A leucine on a helix near the C-terminus of the target, an anti-sigma factor antagonist from Pseudonocardiaceae, lay at the centre of the site covered by this nanobody. The structures and binding effects described here may be plausible, but all were computed and none was measured.

Target sequence: MSELDAAAVVTVGSDVVRGVPVLRVAGEIDTNVADEVRRALLPWLDGLRGPGVLDLTGVRFMASTGLSLLIEAARRRPAKLVLATAQRGVLRPLQLTGMSALLPTHPTVDLAVDAQLGAALAGMPSTA

Starting nanobody: QWQLVESGGGLVQAGGSLRLSCTASGFTFSDYIMGWYRQTAGNEREWVAFIFPVGSTKYADSVKGRFTISRDNAKNTVYLQMNSLKPEDTAVYYCAAIDDELVLLNIDESFYWGQGTPVTVSS

Structure prediction before any mutation:
């Protein structure tokens, strides 16, 4: 029982990094765990006021069900979701399907957060 | 506590180059976003470029390809290399140190400003 559970574990947790909401996912996103990820992702996404970062740096592999989930998320809240990953097992499916245009992707969470801070700073009216 | 000192401004012909420097003192320079803003008389201060602690950069569209921001954390210095200068680049250029923990919380309090260095580009 416990060894089988350990082999199939995905973990999902929320965080805030320099004011940016972050949802951290680790493990492999396959058919068996896609609903678990969905149940955490969609409420978190719905609660966002500005863009949030989905941290997939701990995800080595993402099956087609994981890709379908990301497409669902992108449609549900356009321009609210930014990805952090450098893993080929996640990047390749996004590139092959053209989803890279809809889901801005950065190699790390810090770089994704930097991009959000840069957008806020670029929009700031100056003080004189 | 914070002190930012700009240098390198002056008069230059159109098509010419200048390198602005800004040296920070009194704290951990490497943890701050560093940036350059510019202002002409009667106008709001506009952003020019940012460089983040990890080294990533962002540029205003009007300067992309002509200006380069860089930092030397060992010298607590940020640079703005300005090439292919145009008369519309004439402004007072301000260095900024930006506390990234405050940007989304209270953006007005996230900034520490230098005193500015004037740049004039003649035709």
């Amino acid at each position: 029982m416990s060894e089988l559970d350990a082999a199939a574990v995905v973990t999902v947790g929320s965080d805030v990094v320099r004011g940016v909401p972050v949802l951290r996912v680790a493990g492999e996103i396959d058919t068996n765990v896609a609903d678990e990820v969905r149940r955490a992702l969609l409420p978190w996404l719905d609660g966002l006021r500005g863009p949030g970062v989905l941290d997939l740096t701990g995800v080595r592999f993402m099956a087609s069900t994981g890709l379908s989930l990301l497409i669902e998320a992108a449609r549900r809240r356009p321009a609210k979701l930014v990805l952090a990953t450098a893993q080929r097992g996640v990047l390749r499916p996004l590139q092959l399907t053209g989803m890279s245009a809809l889901l801005p992707t950065h190699p790390t969470v810090d770089l994704a957060v930097d991009a959000q801070l840069g957008a806020a700073l670029a929009g700031m009216p100056s003080t004189a | 506590q914070w002190q930012l000192v700009e240098s390198g401004g002056g008069l230059v012909q159109a098509g010419g180059s200048l390198r602005l420097s800004c040296t920070a003192s009194g704290f951990t320079f490497s943890d701050y976003i560093m940036g350059w803003y510019r202002q002409t008389a009667g106008n709001e201060r506009e952003w020019v470029a940012f460089i983040f602690p990890v080294g990533s950069t962002k540029y205003a569209d009007s300067v992309k390809g002509r200006f380069t921001i860089s930092r030397d954390n060992a010298k607590n210095t940020v640079y703005l290399q300005m090439n292919s200068l145009k008369p519309e680049d004439t402004a007072v250029y301000y260095c900024a140190a930006i506390d990234d923990e405050l940007v989304l919380l209270n953006i007005d309090e996230s900034f520490y400003w230098g005193q500015g260095t004037p740049v004039t580009v003649s035709s």

Residues are numbered sequentially along each chain, not by an antibody scheme. The central leucine, target L121, was initially surrounded by binder I33 from CDR1, F50 from CDR2, and I98, V103, I107 and F111 from CDR3. CDR2 also met target D114 and G118 on the same helix, while CDR3 reached across to the target loop carrying R18 and G19. Each mutant carried one swap in the binder and was compared with the template, meaning the best design up to that point.

F52S, in CDR2, came out behind the starting design in the prediction. The phenylalanine had rested against target D114, and the serine mutant could not be placed on the target with confidence. A small polar side chain probably left bare the stretch of helix that the ring had covered. F52 was kept.

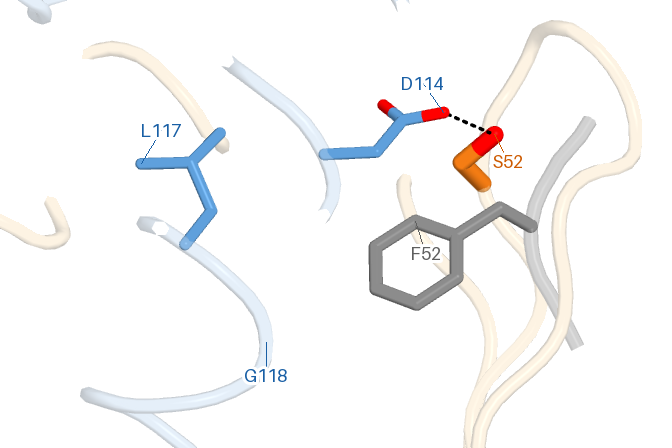
F52S beside target D114, L117 and G118, with the old side chain in gray, the new one in orange and target residues in blue. The close-ups each come from a single predicted structure, whose polar contacts are dashed; the discussion ignores those that don't recur across predictions.

V103Y, in CDR3, was predicted to be severely damaging. The valine had touched target L117 and L121, which lie a helical turn apart and form a hydrophobic patch. No reliable complex emerged with tyrosine, whose long ring and hydroxyl may have been too much to fit against those leucines.

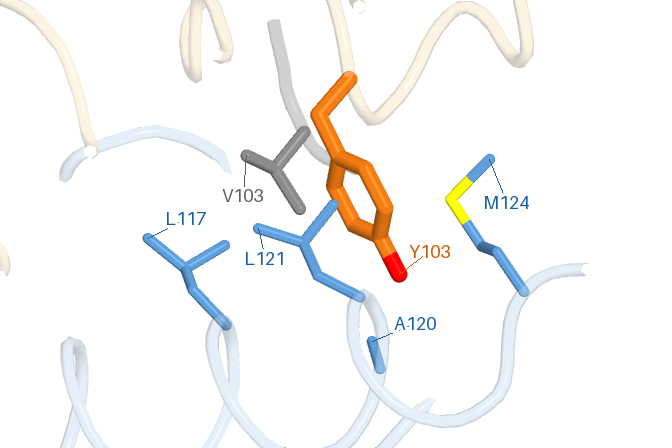
V103Y with target L117, A120, L121 and M124.

With I98Y, also in CDR3, the modelled interaction got much weaker. I98 had been part of the cluster around target L121, and the mutant had no dependable binding geometry. A plausible reading is that tyrosine crowded a space already shared by several nonpolar side chains.

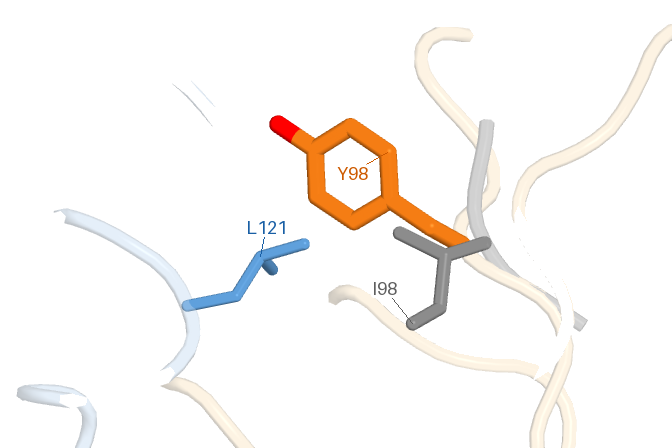
I98Y near target L121, with the mutant laid onto the template's pose.

The CDR1 swap I33Y came out far behind in the prediction, leaving the starting design as the template. This isoleucine had also leaned on target L121. The mutant's position on the target was uncertain, so crowding around the leucine could again only be inferred.

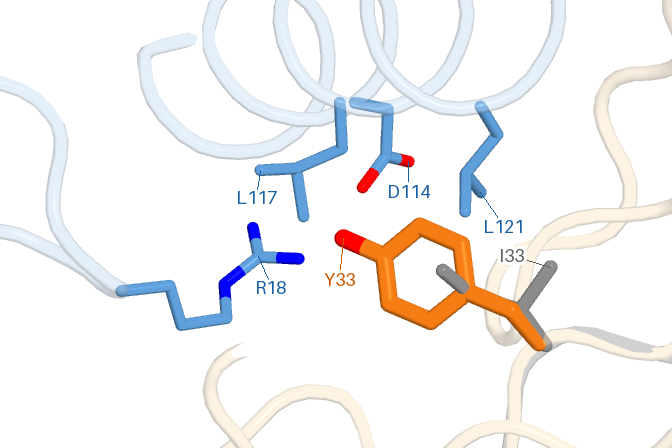
I33Y superimposed on the template's pose, with target R18, D114, L117 and L121.

I107T, in CDR3, was predicted to be advantageous. Isoleucine had contacted target L121 and M124, whereas threonine made no lasting contact with the target. Elsewhere, binder F52 gained a contact with target G118. Giving up hydrophobic packing does not readily explain an improvement, although the smaller, more polar residue may have let the binder settle differently against the helix. This mutant became the template.

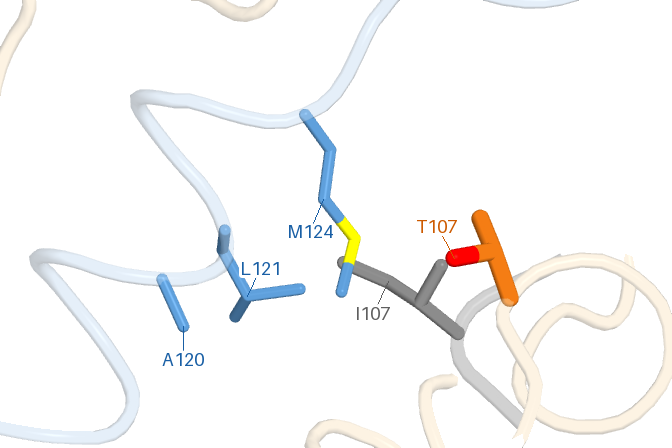
I107T alongside target A120, L121 and M124.

F52M made the modelled interaction weaker and was not retained. In the new template, the ring lay across target D114, L117 and G118. Methionine kept D114 and L117 but lost G118. Binder I33 and D100 picked up target L117, and binder S56 packed against target D114, while binder L104 lost target G19. Glycine leaves a shallow, open spot on a helix, which a flat ring probably covered better than a flexible chain did.

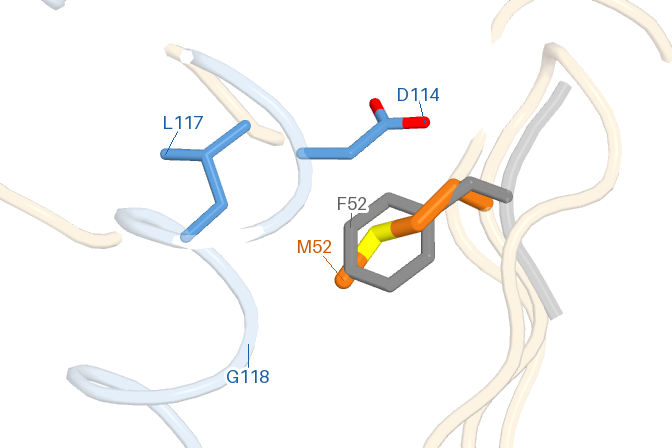
F52M against target D114, L117 and G118.

The F52W mutant fell far behind the template in the prediction. Phenylalanine's contacts with target D114, L117 and G118 gave way to a complex too uncertain to interpret. Aromatic character alone was evidently not enough, and the larger indole may not have fitted so close to the helix.

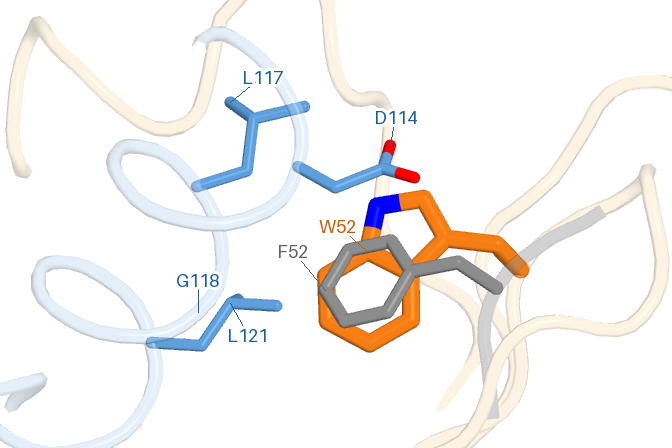
F52W with target D114, L117, G118 and L121.

K58N, in CDR2, was predicted to be damaging. Lysine had lain against target G118, which asparagine only grazed, and binder framework residue R45 lost its contact with target A128. Since glycine offers no charged partner, the useful feature of lysine was probably the reach of its long aliphatic stem. K58 stayed.

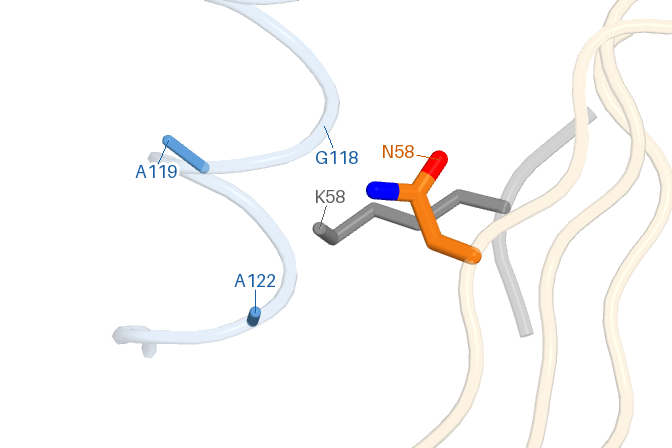
K58N near target G118, A119 and A122.

V103L was predicted to be tolerated, finishing about level with the template. Leucine preserved valine's contacts with target L117 and L121 and extended to M124, though the extra contact brought no clear benefit. Taken with V103Y, this suggested room for a slightly larger aliphatic residue but not for a bulky polar ring. The template kept its valine.

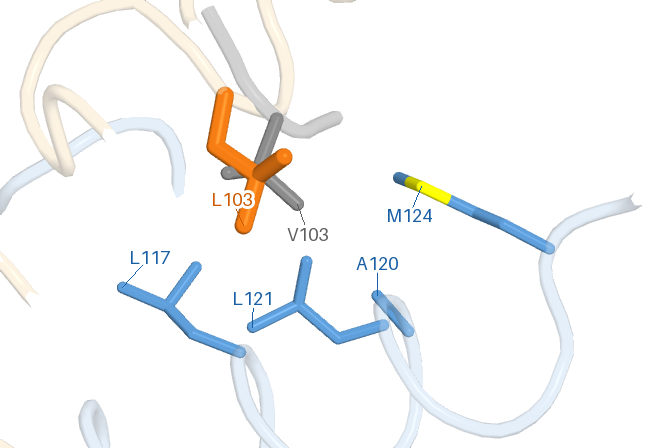
V103L beside target L117, A120, L121 and M124.

After F52P, the modelled interaction was far weaker. No trustworthy arrangement replaced the one in which phenylalanine covered target D114, L117 and G118. Proline lacks the reach of that side chain and also restricts the backbone, so both packing and the shape of CDR2 may have suffered.

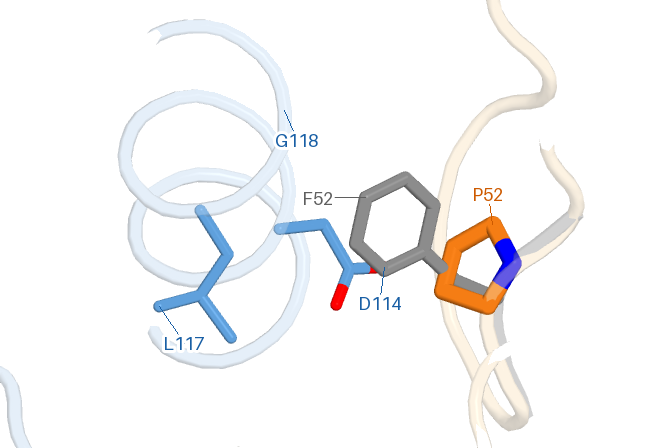
F52P laid onto the template's pose, with target D114, L117 and G118.

S56P, further along CDR2, was predicted to be highly damaging. The serine had formed a hydrogen bond with target D114, and the mutant could not be positioned reliably. Proline has neither a hydroxyl nor a backbone NH to offer a carboxylate. Loss of that bond and distortion of the CDR2 turn were both possible causes, and this swap could not separate them.

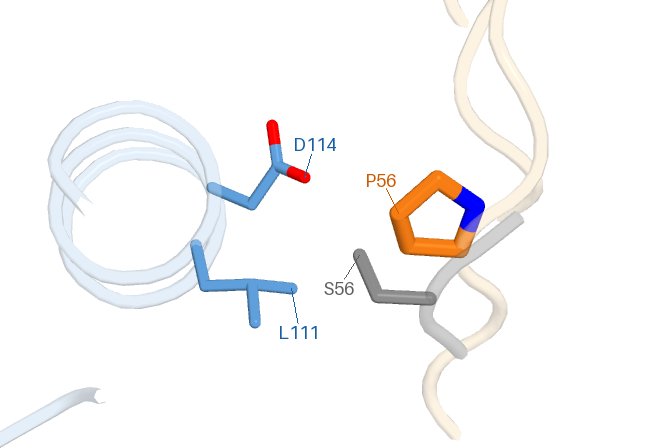
S56P with target L111 and D114.

D100P, in CDR3, came out ahead in the prediction. Aspartate had both packed against target R18 and formed a salt bridge with it, and proline kept only the packing. Binder I33 gained target L117, while binder L104 exchanged target G19 for P51. An exposed salt bridge often contributes little because both partners must shed water to form it, and proline may have more than compensated by holding CDR3 in a suitable shape. The swap joined I107T in the template.

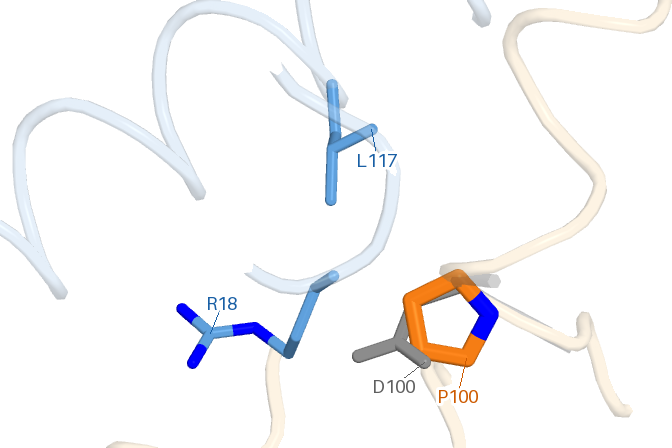
D100P next to target R18 and L117.

With P53T, in CDR2, the modelled interaction got stronger. The proline had made no consistent contact with the target, and threonine only brushed target R18, which hardly accounted for the gain. Freeing the backbone beside binder F52 may have helped CDR2 sit on the helix. The template now carried P53T, D100P and I107T.

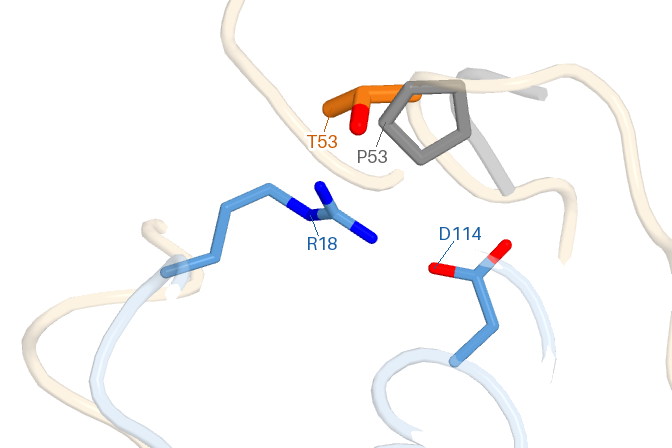
P53T shown with target R18 and D114.

F52H came out far behind this template in the prediction. Phenylalanine had still spanned target D114, L117 and G118, but the histidine mutant found no well-defined placement. Although flat, imidazole is smaller and more polar than a phenyl ring, and it was probably a poor match for the leucine and glycine surface.

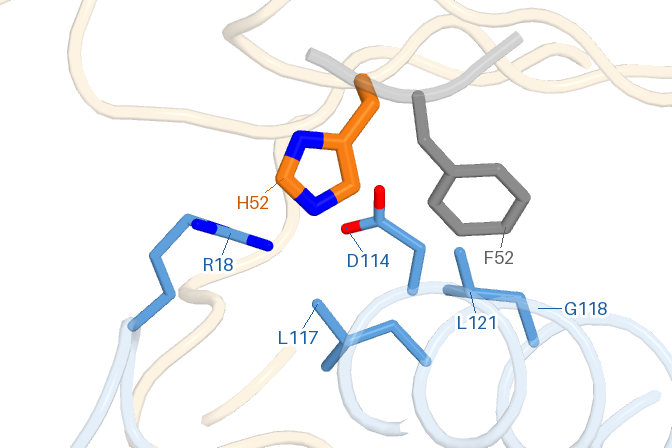
F52H among target R18, D114, L117, G118 and L121.

P100L was predicted to be very damaging, so proline stayed. In the template, P100 only skimmed target R18, G19 and L117, and the leucine mutant gave no convincing complex. Such light contacts did not explain so large a loss. The result fitted a role for proline in shaping CDR3, though leucine's bulk may also have been hard to accommodate where the smaller aspartate had fitted.

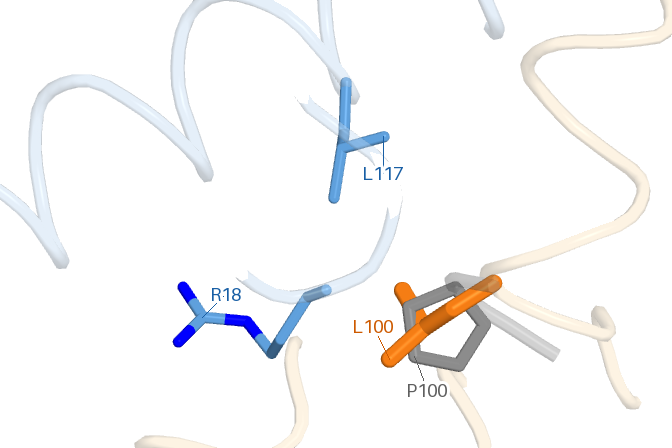
P100L near target R18 and L117.

F52K left the modelled interaction much weaker. It removed the ring that lay over target D114, L117 and G118, and the mutant's binding mode was unresolved. Lysine might in principle pair with D114, but any such attraction apparently failed to make up for putting a flexible, charged chain on a partly nonpolar patch.

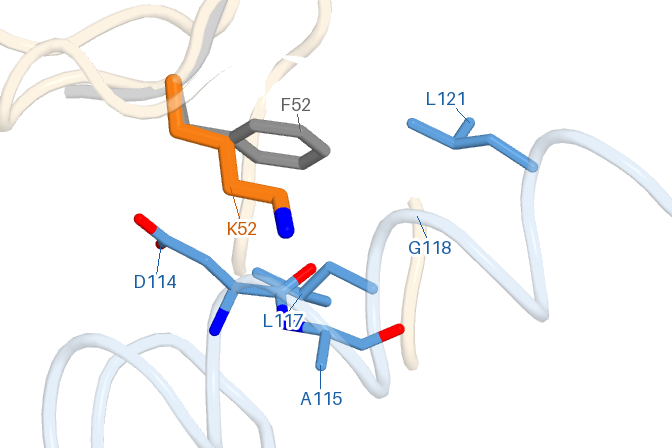
F52K overlaid on the template's pose, with target D114, A115, L117, G118 and L121.

The prediction put F52I far behind the template. With no credible complex, it was unclear whether isoleucine kept any of the ring's contacts with target D114, L117 and G118. Hydrophobicity alone did not seem sufficient. Isoleucine branches close to the backbone and probably could not present the same flat face to the helix.

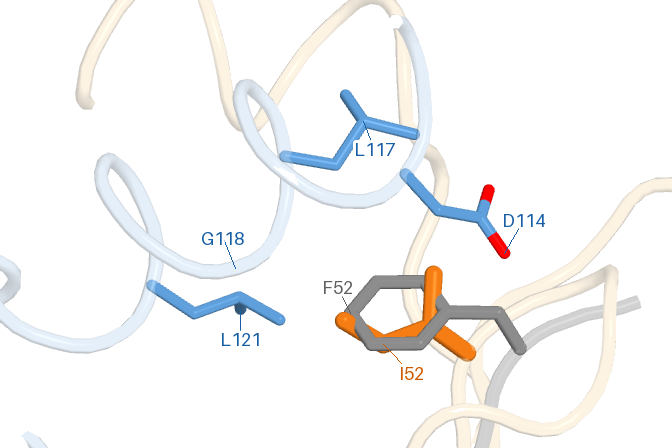
F52I beside target D114, L117, G118 and L121.

E101V, in CDR3, was predicted to be damaging and was not carried forward. Glutamate had rested on target R18 and made a hydrogen bond to the backbone of target G19. Valine lost that bond and scarcely reached R18. A longer polar side chain appeared to suit this loop better, perhaps helped by its negative charge near the arginine.

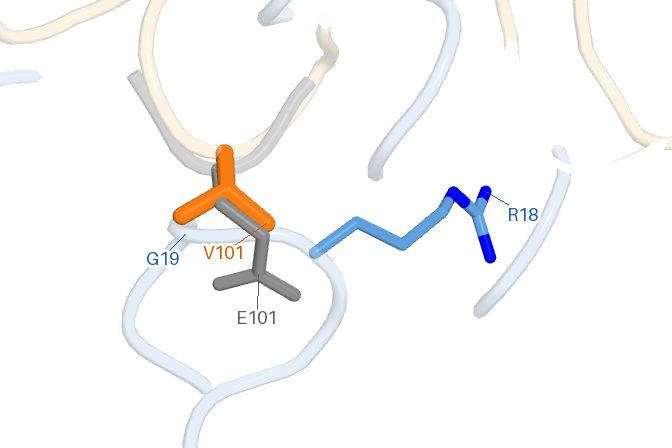
E101V with target R18 and G19.

The best design of the series combined P53T, D100P and I107T. It came out far ahead of the starting nanobody in the prediction, and its interface was modelled with confidence.

Final nanobody: QWQLVESGGGLVQAGGSLRLSCTASGFTFSDYIMGWYRQTAGNEREWVAFIFTVGSTKYADSVKGRFTISRDNAKNTVYLQMNSLKPEDTAVYYCAAIDPELVLLNTDESFYWGQGTPVTVSS

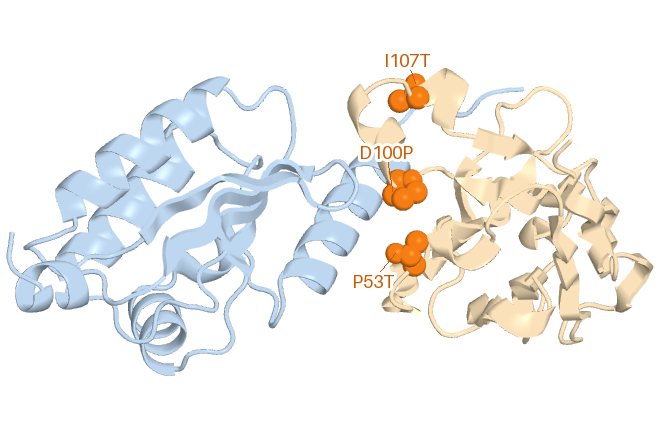
The whole final complex, with the target in pale blue, the binder in pale orange and the side chains changed by P53T, D100P and I107T as orange spheres.

For this target, the predictions favored a close hydrophobic fit around L121 and its neighbour on the helix, L117. Binder I33, F50, I98, V103 and F111 enclosed L121, with I33 and V103 also reaching L117. Positions 33, 98 and 103 were best left aliphatic, with valine or leucine acceptable at 103. Around this core, binder W47 met target A122, binder F111 met target M124, and binder L104 met target V20 and P51, although these positions were not varied.

Along the helix, the predictions preferred phenylalanine at binder position 52 to every alternative tried, whether smaller, larger, charged or aliphatic. They also favored a hydrogen-bonding serine at 56 facing target D114 and the long side chain of K58 over target G118. At the target's R18 and G19 loop, they favored glutamate at binder position 101, while the salt bridge from position 100 was dispensable. Proline at 100 and threonine at 53 and 107 helped with little direct contact, possibly through loop shape. The changes to avoid, by these predictions, were tyrosine at 33, 98 or 103, replacement of F52, proline at 52, 53 or 56, a short asparagine at 58, and branched hydrophobic residues at 100 or 101.